Student: The target is a bacterial tyrosine-type recombinase/integrase.

Target sequence: MEEVKQLFAAVDNLKHLVLLETAYSAGLRVSELVHLKPHHIESDPSRMLIRVEQGKGKKDRYTILSHKLLEDLRSYWRKYRPENWLFPGQKPENHLSTVSVHKAFTLAKKKPV

Starting minibinder: PSAAEHLRRLFNRLARFVREEGHLSDAARMILALLAALIADESGGPDTPEAQEAFRDLEEVVREYGQ

Predicted starting complex, target first:
Amino acid sequence: MEEVKQLFAAVDNLKHLVLLETAYSAGLRVSELVHLKPHHIESDPSRMLIRVEQGKGKKDRYTILSHKLLEDLRSYWRKYRPENWLFPGQKPENHLSTVSVHKAFTLAKKKPV
Amino acid sequence: PSAAEHLRRLFNRLARFVREEGHLSDAARMILALLAALIADESGGPDTPEAQEAFRDLEEVVREYGQ
């Protein structure tokens, strides 16, 4: 727990920092993380939530937006101005590569033999 | 250093901590996986040498210390 937070202090790229912080603090599944859009951040002081779209026919779910994360997201917005995906991949119209993310998390779920 | 190289250093730091602790927490598992994915993205895709090395190292940590 504390070691992961200390690692974040060493992250020098704001996009990477905010992506890692969002995943860690909001408890998102990776598929939810890469499909976030800017309007899913509901920063009204009375709400402070992240809206996660579930899919056709399913209700959205919500998770907590911390004040610290919101500060870093605002710095991220000012610098990168993402238009479609909150965390775009190499091309701005694409989200972070689902192939790379899927492969990494498949490997991370493997059990010891 | 490049973005991929910096991410690689972060990956190695967390992996070293896991090896020293002898335990892979759910949080460390998630962050290592995200770092591997980011290395792949910054290096140009999952099939680059940098990405393949990161995926191999992730798999090794999970195999040795996963629950």
């Amino acid at each position: 727990m504390e070691e992961v937070k200390q690692l974040f202090a060493a992250v020098d790229n704001l996009k990477h920092l905010v992506l890692l912080e969002t995943a860690y603090s909001a408890g998102l599944r990776v598929s939810e993380l890469v499909h976030l859009k800017p309007h899913h951040i509901e920063s009204d002081p009375s709400r402070m939530l992240i809206r996660v779209e579930q899919g056709k026919g399913k209700k959205d779910r919500y998770t907590i937006l911390s004040h610290k994360l919101l500060e870093d997201l605002r710095s991220y917005w000012r610098k990168y101005r993402p238009e479609n995906w909150l965390f775009p991949g190499q091309k701005p119209e694409n989200h972070l590569s689902t192939v790379s993310v899927h492969k990494a998390f498949t490997l991370a779920k493997k059990k010891p033999v | 250093p490049s973005a991929a190289e910096h991410l690689r250093r972060l990956f190695n730091r967390l992996a070293r901590f896991v090896r020293e602790e002898g335990h892979l927490s759910d949080a460390a598992r998630m962050i290592l996986a995200l770092l591997a994915a980011l290395i792949a993205d910054e290096s140009g895709g999952p099939d680059t040498p940098e990405a393949q090395e990161a995926f191999r190292d992730l798999e090794e940590v999970v195999r040795e210390y996963g629950q």

Tutor: All structures and binding outcomes here are predictions, untested by experiment.

Student: What does R63→E do? The binder's R63, in helix 3, only grazes target P112.

Tutor: The score is essentially unchanged, so the starting design remains the parent sequence. E63 makes no lasting contact, which suggests that charge matters little here.

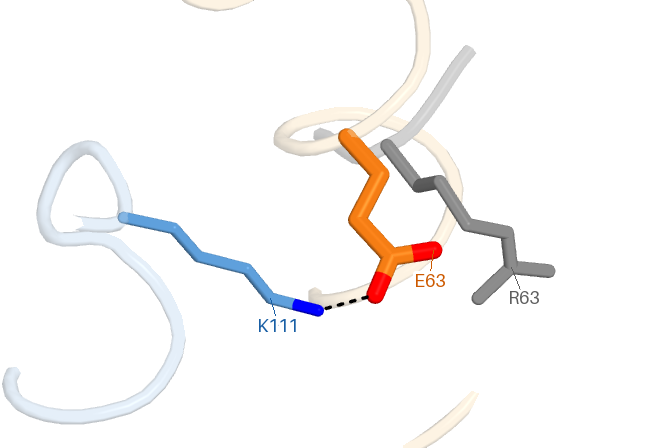
R63→E near target K111, with the old side chain gray, the new one orange and target residues blue. In every panel, a dashed line is a polar contact in that particular model; the text follows the consensus of the predictions, so the two can differ.

Student: What about A36→V + A37→P + E42→D in helix 2? A36 brushes target A104, A37 rests on V101, and E42 hydrogen-bonds to H16.

Tutor: This mutant is expected to hurt. P37 reaches target S100, V101 and A104, but the shorter D42 loses H16. That loss could be responsible, as could a proline straining the helix.

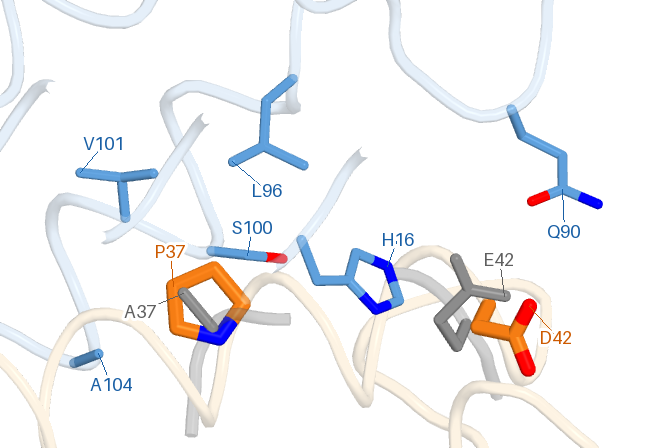
A37→P and E42→D with target H16, Q90, L96, S100, V101 and A104.

Student: And A37→I alone, where the alanine touches target V101?

Tutor: It is superior by the score and becomes the parent sequence. I37 lies against target L96, S100, V101 and A104, while binder D41 gains hydrogen bonds to Q90. The larger hydrophobic side chain probably fills space that alanine leaves empty.

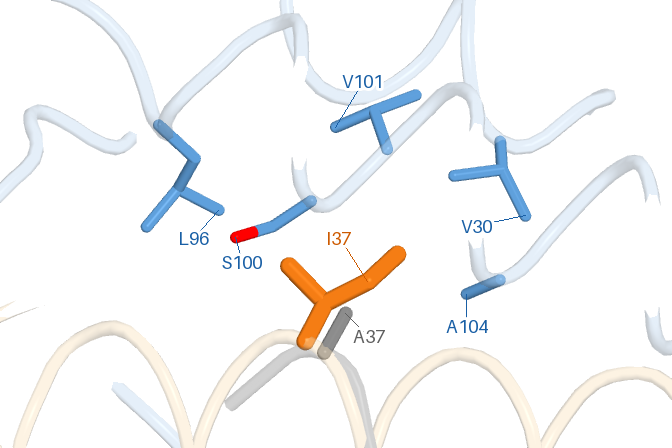
A37→I with target V30, L96, S100, V101 and A104.

Student: How does A27→I + R29→I + I31→F fare? In helix 2, A27 meets target Y24, R29 hydrogen-bonds to the A108 backbone, and I31 sits against V4, F8 and L20.

Tutor: It is inferior by the score. F31 adds target L7 and Y24, but I29 cannot make arginine's hydrogen bond, and binder R13 and L14 lose target L7. The ring may displace helix 1, though no single replacement can be blamed.

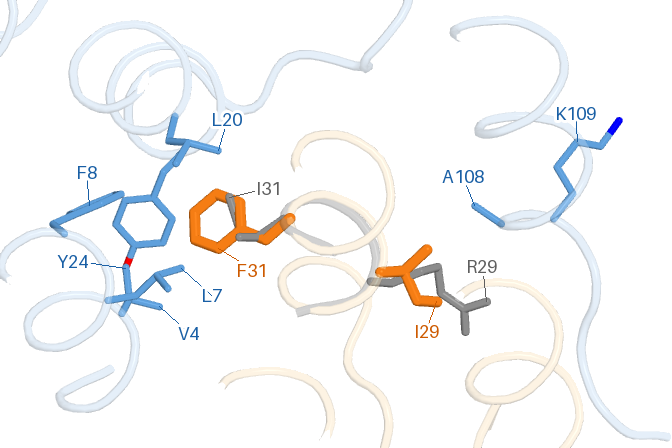
I31→F and R29→I with target V4, L7, F8, L20, Y24, A108 and K109.

Student: Consider L7→I + L38→F + V62→A, one in each helix. Binder L7 touches target H16, L38 touches H16 and L19, and V62 touches A108.

Tutor: These are expected to hurt a great deal. All three keep their partners and F38 adds target L20, but binder L34 loses L19 and L33. Perhaps the ring crowds its neighbor.

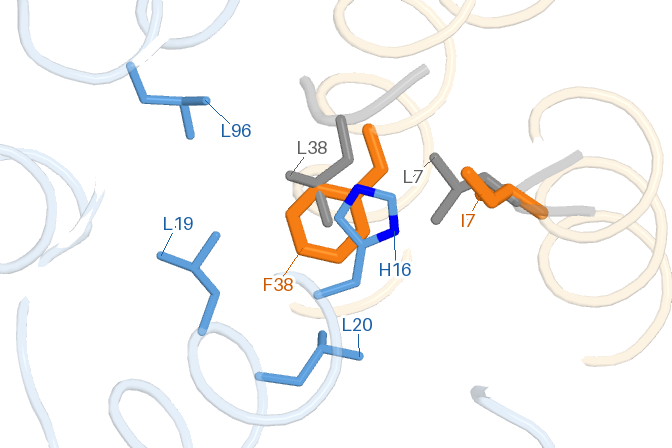
L38→F and L7→I with target H16, L19, L20 and L96.

Student: What happens with L34→F? This helix 2 leucine nestles among target L19, L20, V30 and L33.

Tutor: The score is about level, and the parent sequence stays. F34 keeps those partners and adds A23. The hydrophobic patch seems to accept a ring without rewarding it.

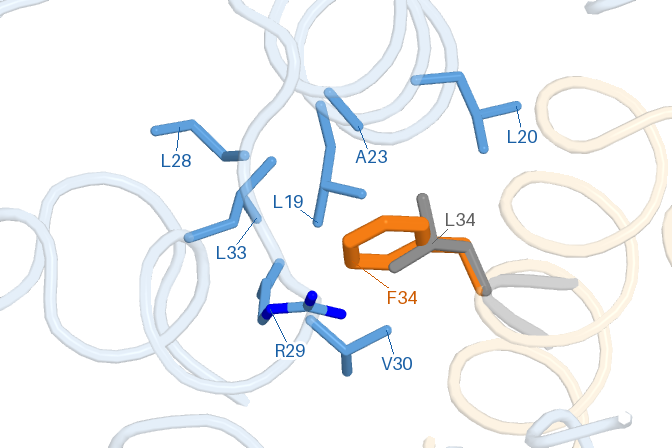
L34→F with target L19, L20, A23, L28, R29, V30 and L33.

Student: And L10→F + R13→Y + D41→T? In helix 1, L10 covers target L7, A10 and V11, and R13 forms a salt bridge with E3. D41, in helix 2, hydrogen-bonds to Q90 and touches G89 and L96.

Tutor: The mutant is far inferior by the score, and no reliable binding arrangement emerges. Removing two charged anchors while enlarging a packed leucine may be too much at once.

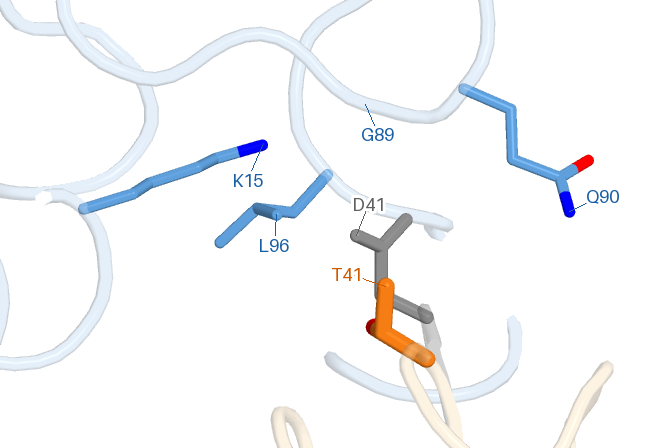
D41→T with target K15, G89, Q90 and L96.

Student: What of H6→F + I37→A + D41→L? H6, in helix 1, hydrogen-bonds to the target's A10 backbone and touches D12. I37 covers the patch around V101, and D41 holds Q90.

Tutor: This is expected to hurt severely, and the binder's placement is again uncertain. Phenylalanine and leucine side chains cannot form hydrogen bonds, and alanine offers less packing, so all three may contribute.

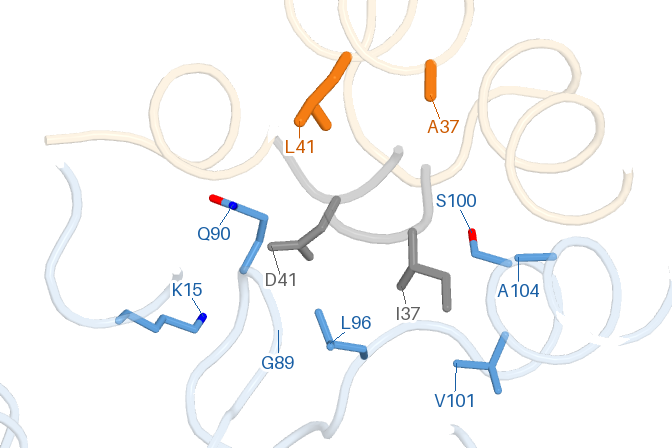
D41→L and I37→A, laid onto the parent's pose, with target K15, G89, Q90, L96, S100, V101 and A104.

Student: Suppose it is H6→F + F17→R + I37→A. H6 and I37 start with those same contacts, and F17, in helix 1, leans on target E3.

Tutor: By the score, that is much inferior. F6 loses the bond to target A10, R17 finds no steady partner despite its positive charge, and A37 keeps only V101. Binder D41 also loses hydrogen bonds to Q90, suggesting that I37 helps seat it.

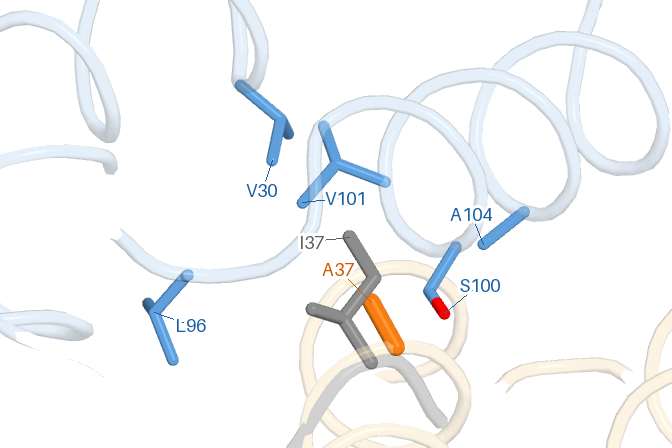
I37→A with target V30, L96, S100, V101 and A104.

Student: How about R29→D + L35→V + L38→R in helix 2? R29 bonds to the target's A108 backbone, L35 skims L7 and L20, and L38 lies on H16 and L19.

Tutor: The replacements are expected to hurt badly, and leave no trustworthy model of the complex. Aspartate cannot donate arginine's hydrogen bond, and R38 would probably bury a charge beside target L19.

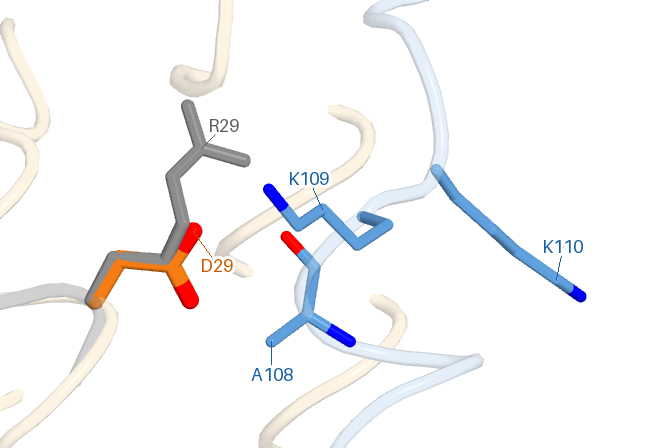
R29→D, laid onto the parent's pose, with target A108, K109 and K110.

Student: What does A28→E do? This helix 2 alanine hardly reaches target V4.

Tutor: It is expected to help, and joins I37 in the parent sequence. E28 also just skims V4, so the contacts don't explain the gain.

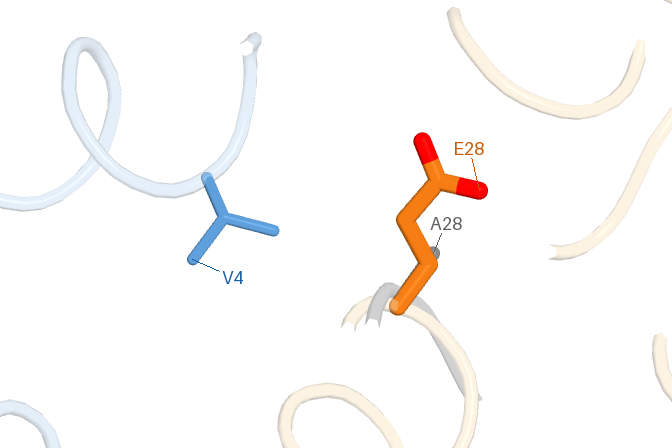
A28→E with target V4.

Student: And E21→S + E28→A + I37→A? E21, in helix 1, has no steady partner, E28 grazes target V4, and I37 covers L96, S100, V101 and A104.

Tutor: That mutant is inferior by the score. S21 makes no lasting contact, A37 retreats to target V101, and binder R13 loses its salt bridge. Undoing two favorable replacements is the likely cause.

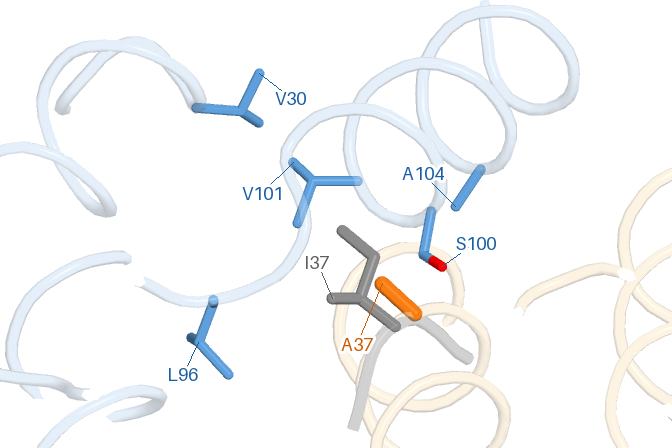
I37→A with target V30, L96, S100, V101 and A104.

Student: What about E21→S + I31→Y + E64→R? Neither E21 nor E64, in helix 3, holds the target, while I31 contacts target V4, F8 and L20.

Tutor: The combination is superior by the score, so all three enter the parent sequence. Y31 keeps those contacts and hydrogen-bonds to the target's Y24 backbone, and binder R29 shifts to K111 and V113. S21 and R64 stay clear of the target. The new bond may contribute, but so may the removal of two negative charges.

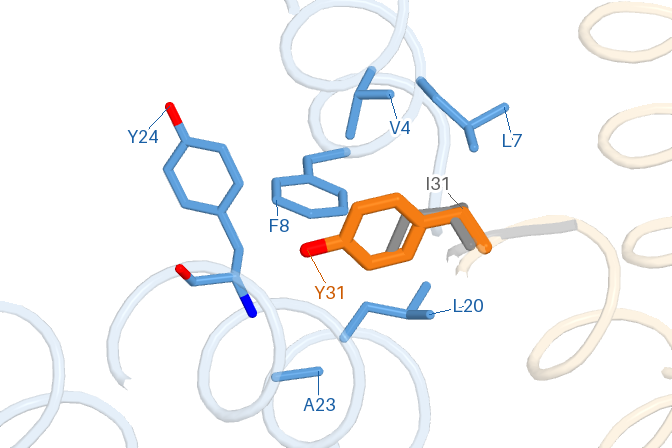
I31→Y with target V4, L7, F8, L20, A23 and Y24.

Student: How does L10→I + R13→T + V62→I fare? Binder L10 covers target L7, A10 and V11, R13 pairs with E3, and V62 now meets F105, A108 and K110.

Tutor: It is expected to hurt greatly, with no dependable docked structure. Threonine cannot keep the salt bridge, and two beta-branched side chains may weaken helix 1.

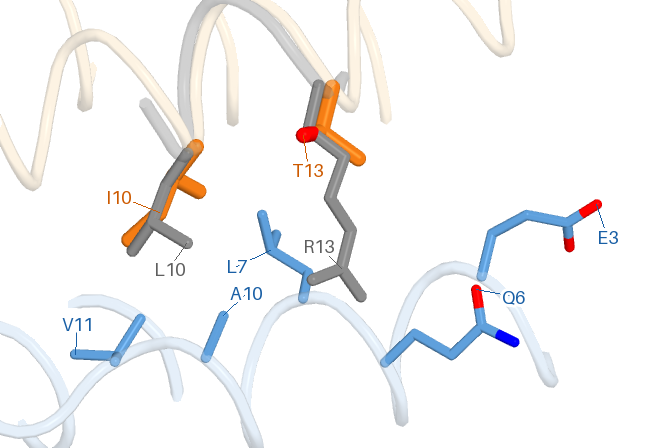
L10→I and R13→T with target E3, Q6, L7, A10 and V11.

Student: Consider E28→S + F55→Y + E59→Q. E28 brushes target V4. In helix 3, F55 rests on target S100 and V101, and E59 on A104, L107 and A108.

Tutor: The score rates it far inferior. S28 hydrogen-bonds to target E3 and Y55 to S100, but Y55 leaves V101, Q59 keeps only L107, and binder R13 loses its salt bridge. The new bonds apparently fail to offset these losses.

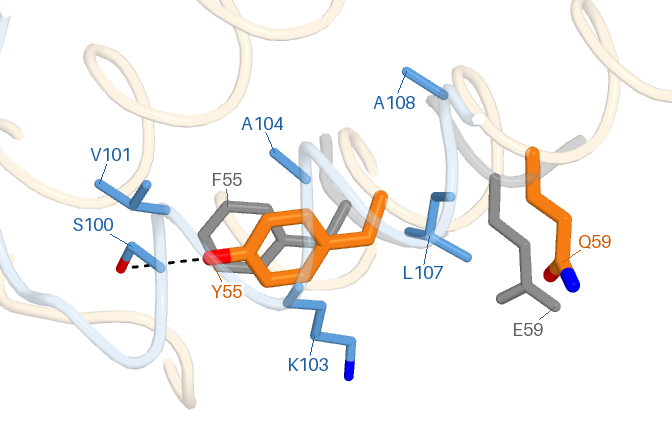
F55→Y and E59→Q with target S100, V101, K103, A104, L107 and A108.

Student: And E28→D alone, at that same light contact with target V4?

Tutor: It is expected to hurt sharply. D28 sits close to the like-charged target E3, and binder R13's salt bridge to E3 disappears. Glutamate's extra length may let its charge point away, and it also suits a helix better.

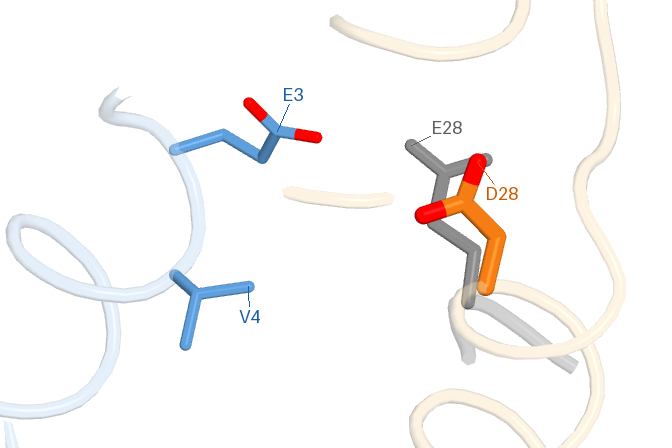
E28→D with target E3 and V4.

Student: What happens with L7→I + Y31→F + I37→M? Binder L7 touches target H16, Y31 bonds to the Y24 backbone, and I37 now lies on L96, T98 and V101.

Tutor: This mutant is much inferior by the score. I7 keeps target H16, F31 still packs but lacks the hydroxyl for the bond, and M37 trades T98 for S100. Binder L34 loses target L19, as in the other mutant carrying I7, so the cause may lie beyond the missing hydroxyl.

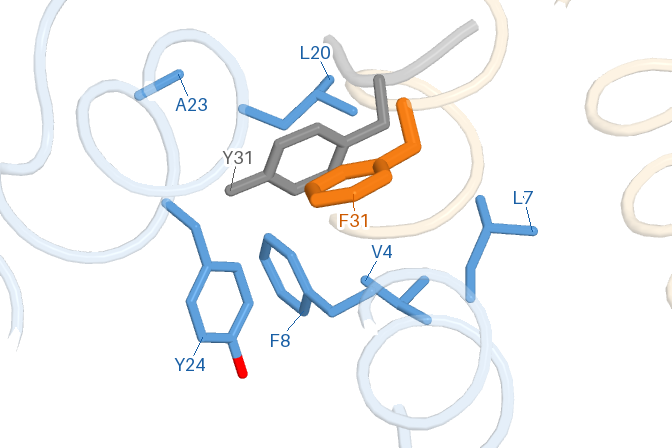
Y31→F with target V4, L7, F8, L20, A23 and Y24.

Student: What of A3→D + Y31→I + G66→A? A3, in helix 1, has no steady partner, and Y31 packs around target F8 and bonds to Y24. The backbone of G66, in the tail, hydrogen-bonds to target K110.

Tutor: Together they are expected to help, and all pass into the parent sequence. D3 hydrogen-bonds to target N13 and touches H16, despite the nearby negative D12. I31 gives up Y24 and A66 loses K110, but binder R13 and L14 regain target L7. A better-seated helix 1 may outweigh the lost bonds, though the replacements' shares are unknown.

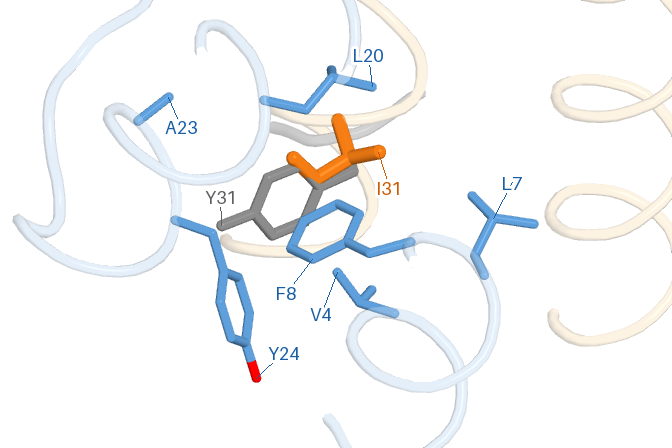
Y31→I with target V4, L7, F8, L20, A23 and Y24.

Student: And F17→K, where the binder's ring leans on target E3?

Tutor: It is far inferior by the score. K17 still touches E3 and hydrogen-bonds to Q6, but binder R13 loses its salt bridge and L14 loses target V4. Arginine here was also part of a poor mutant, so the ring probably supports helix 1 in a way that long positive side chains do not.

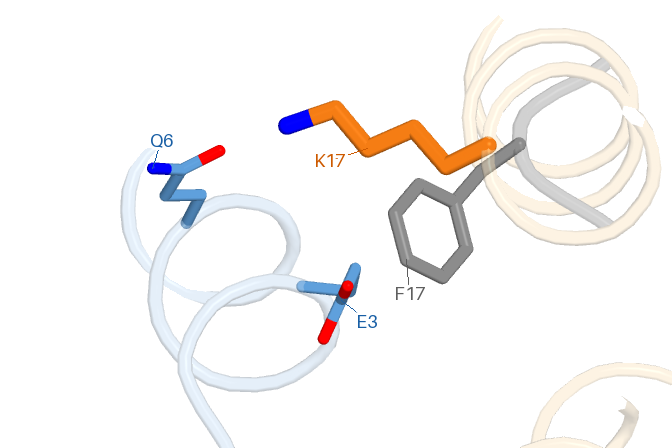
F17→K with target E3 and Q6.

Student: Which design is best overall?

Tutor: The one carrying A3→D + E21→S + A28→E + A37→I + E64→R + G66→A, which is far superior to the start by the score and has a confidently predicted interface.

Final sequence: PSDAEHLRRLFNRLARFVRESGHLSDAERMILALLAILIADESGGPDTPEAQEAFRDLEEVVRRYAQ

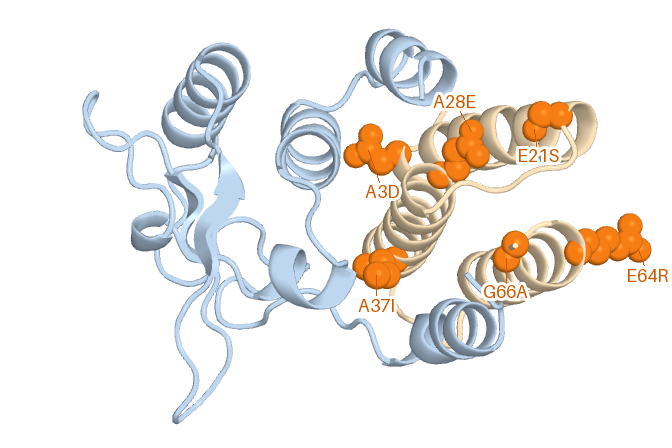
The final complex, with the target pale blue, the binder pale orange and side chains that differ from the start as orange spheres.

Student: So what does this target want from a binder?

Tutor: The predictions favor a hydrophobic face on helix 2: I31 against target V4, F8 and L20, leucine or phenylalanine at 34 against L19 and L20, L38 beside H16, and I37 on L96 and V101. Helix 1 adds L10 and L14 around target L7, with F17 beside E3, and helix 3 puts F55 on V101.

Around that face, they favor polar anchors: binder D3 to target N13, H6 to the A10 backbone, R13 to E3, R29 to the backbone near A104, D41 to Q90 and E42 to H16. Most of these change only alongside other replacements, so their individual worth is uncertain.

The clearest single preferences are isoleucine over alanine at binder position 37, glutamate over alanine or aspartate at 28, and phenylalanine over lysine at 17. The predictions argue against removing several anchors at once, putting charge into the hydrophobic face, or gaining a hydrogen bond at the expense of existing packing and the salt bridge to target E3.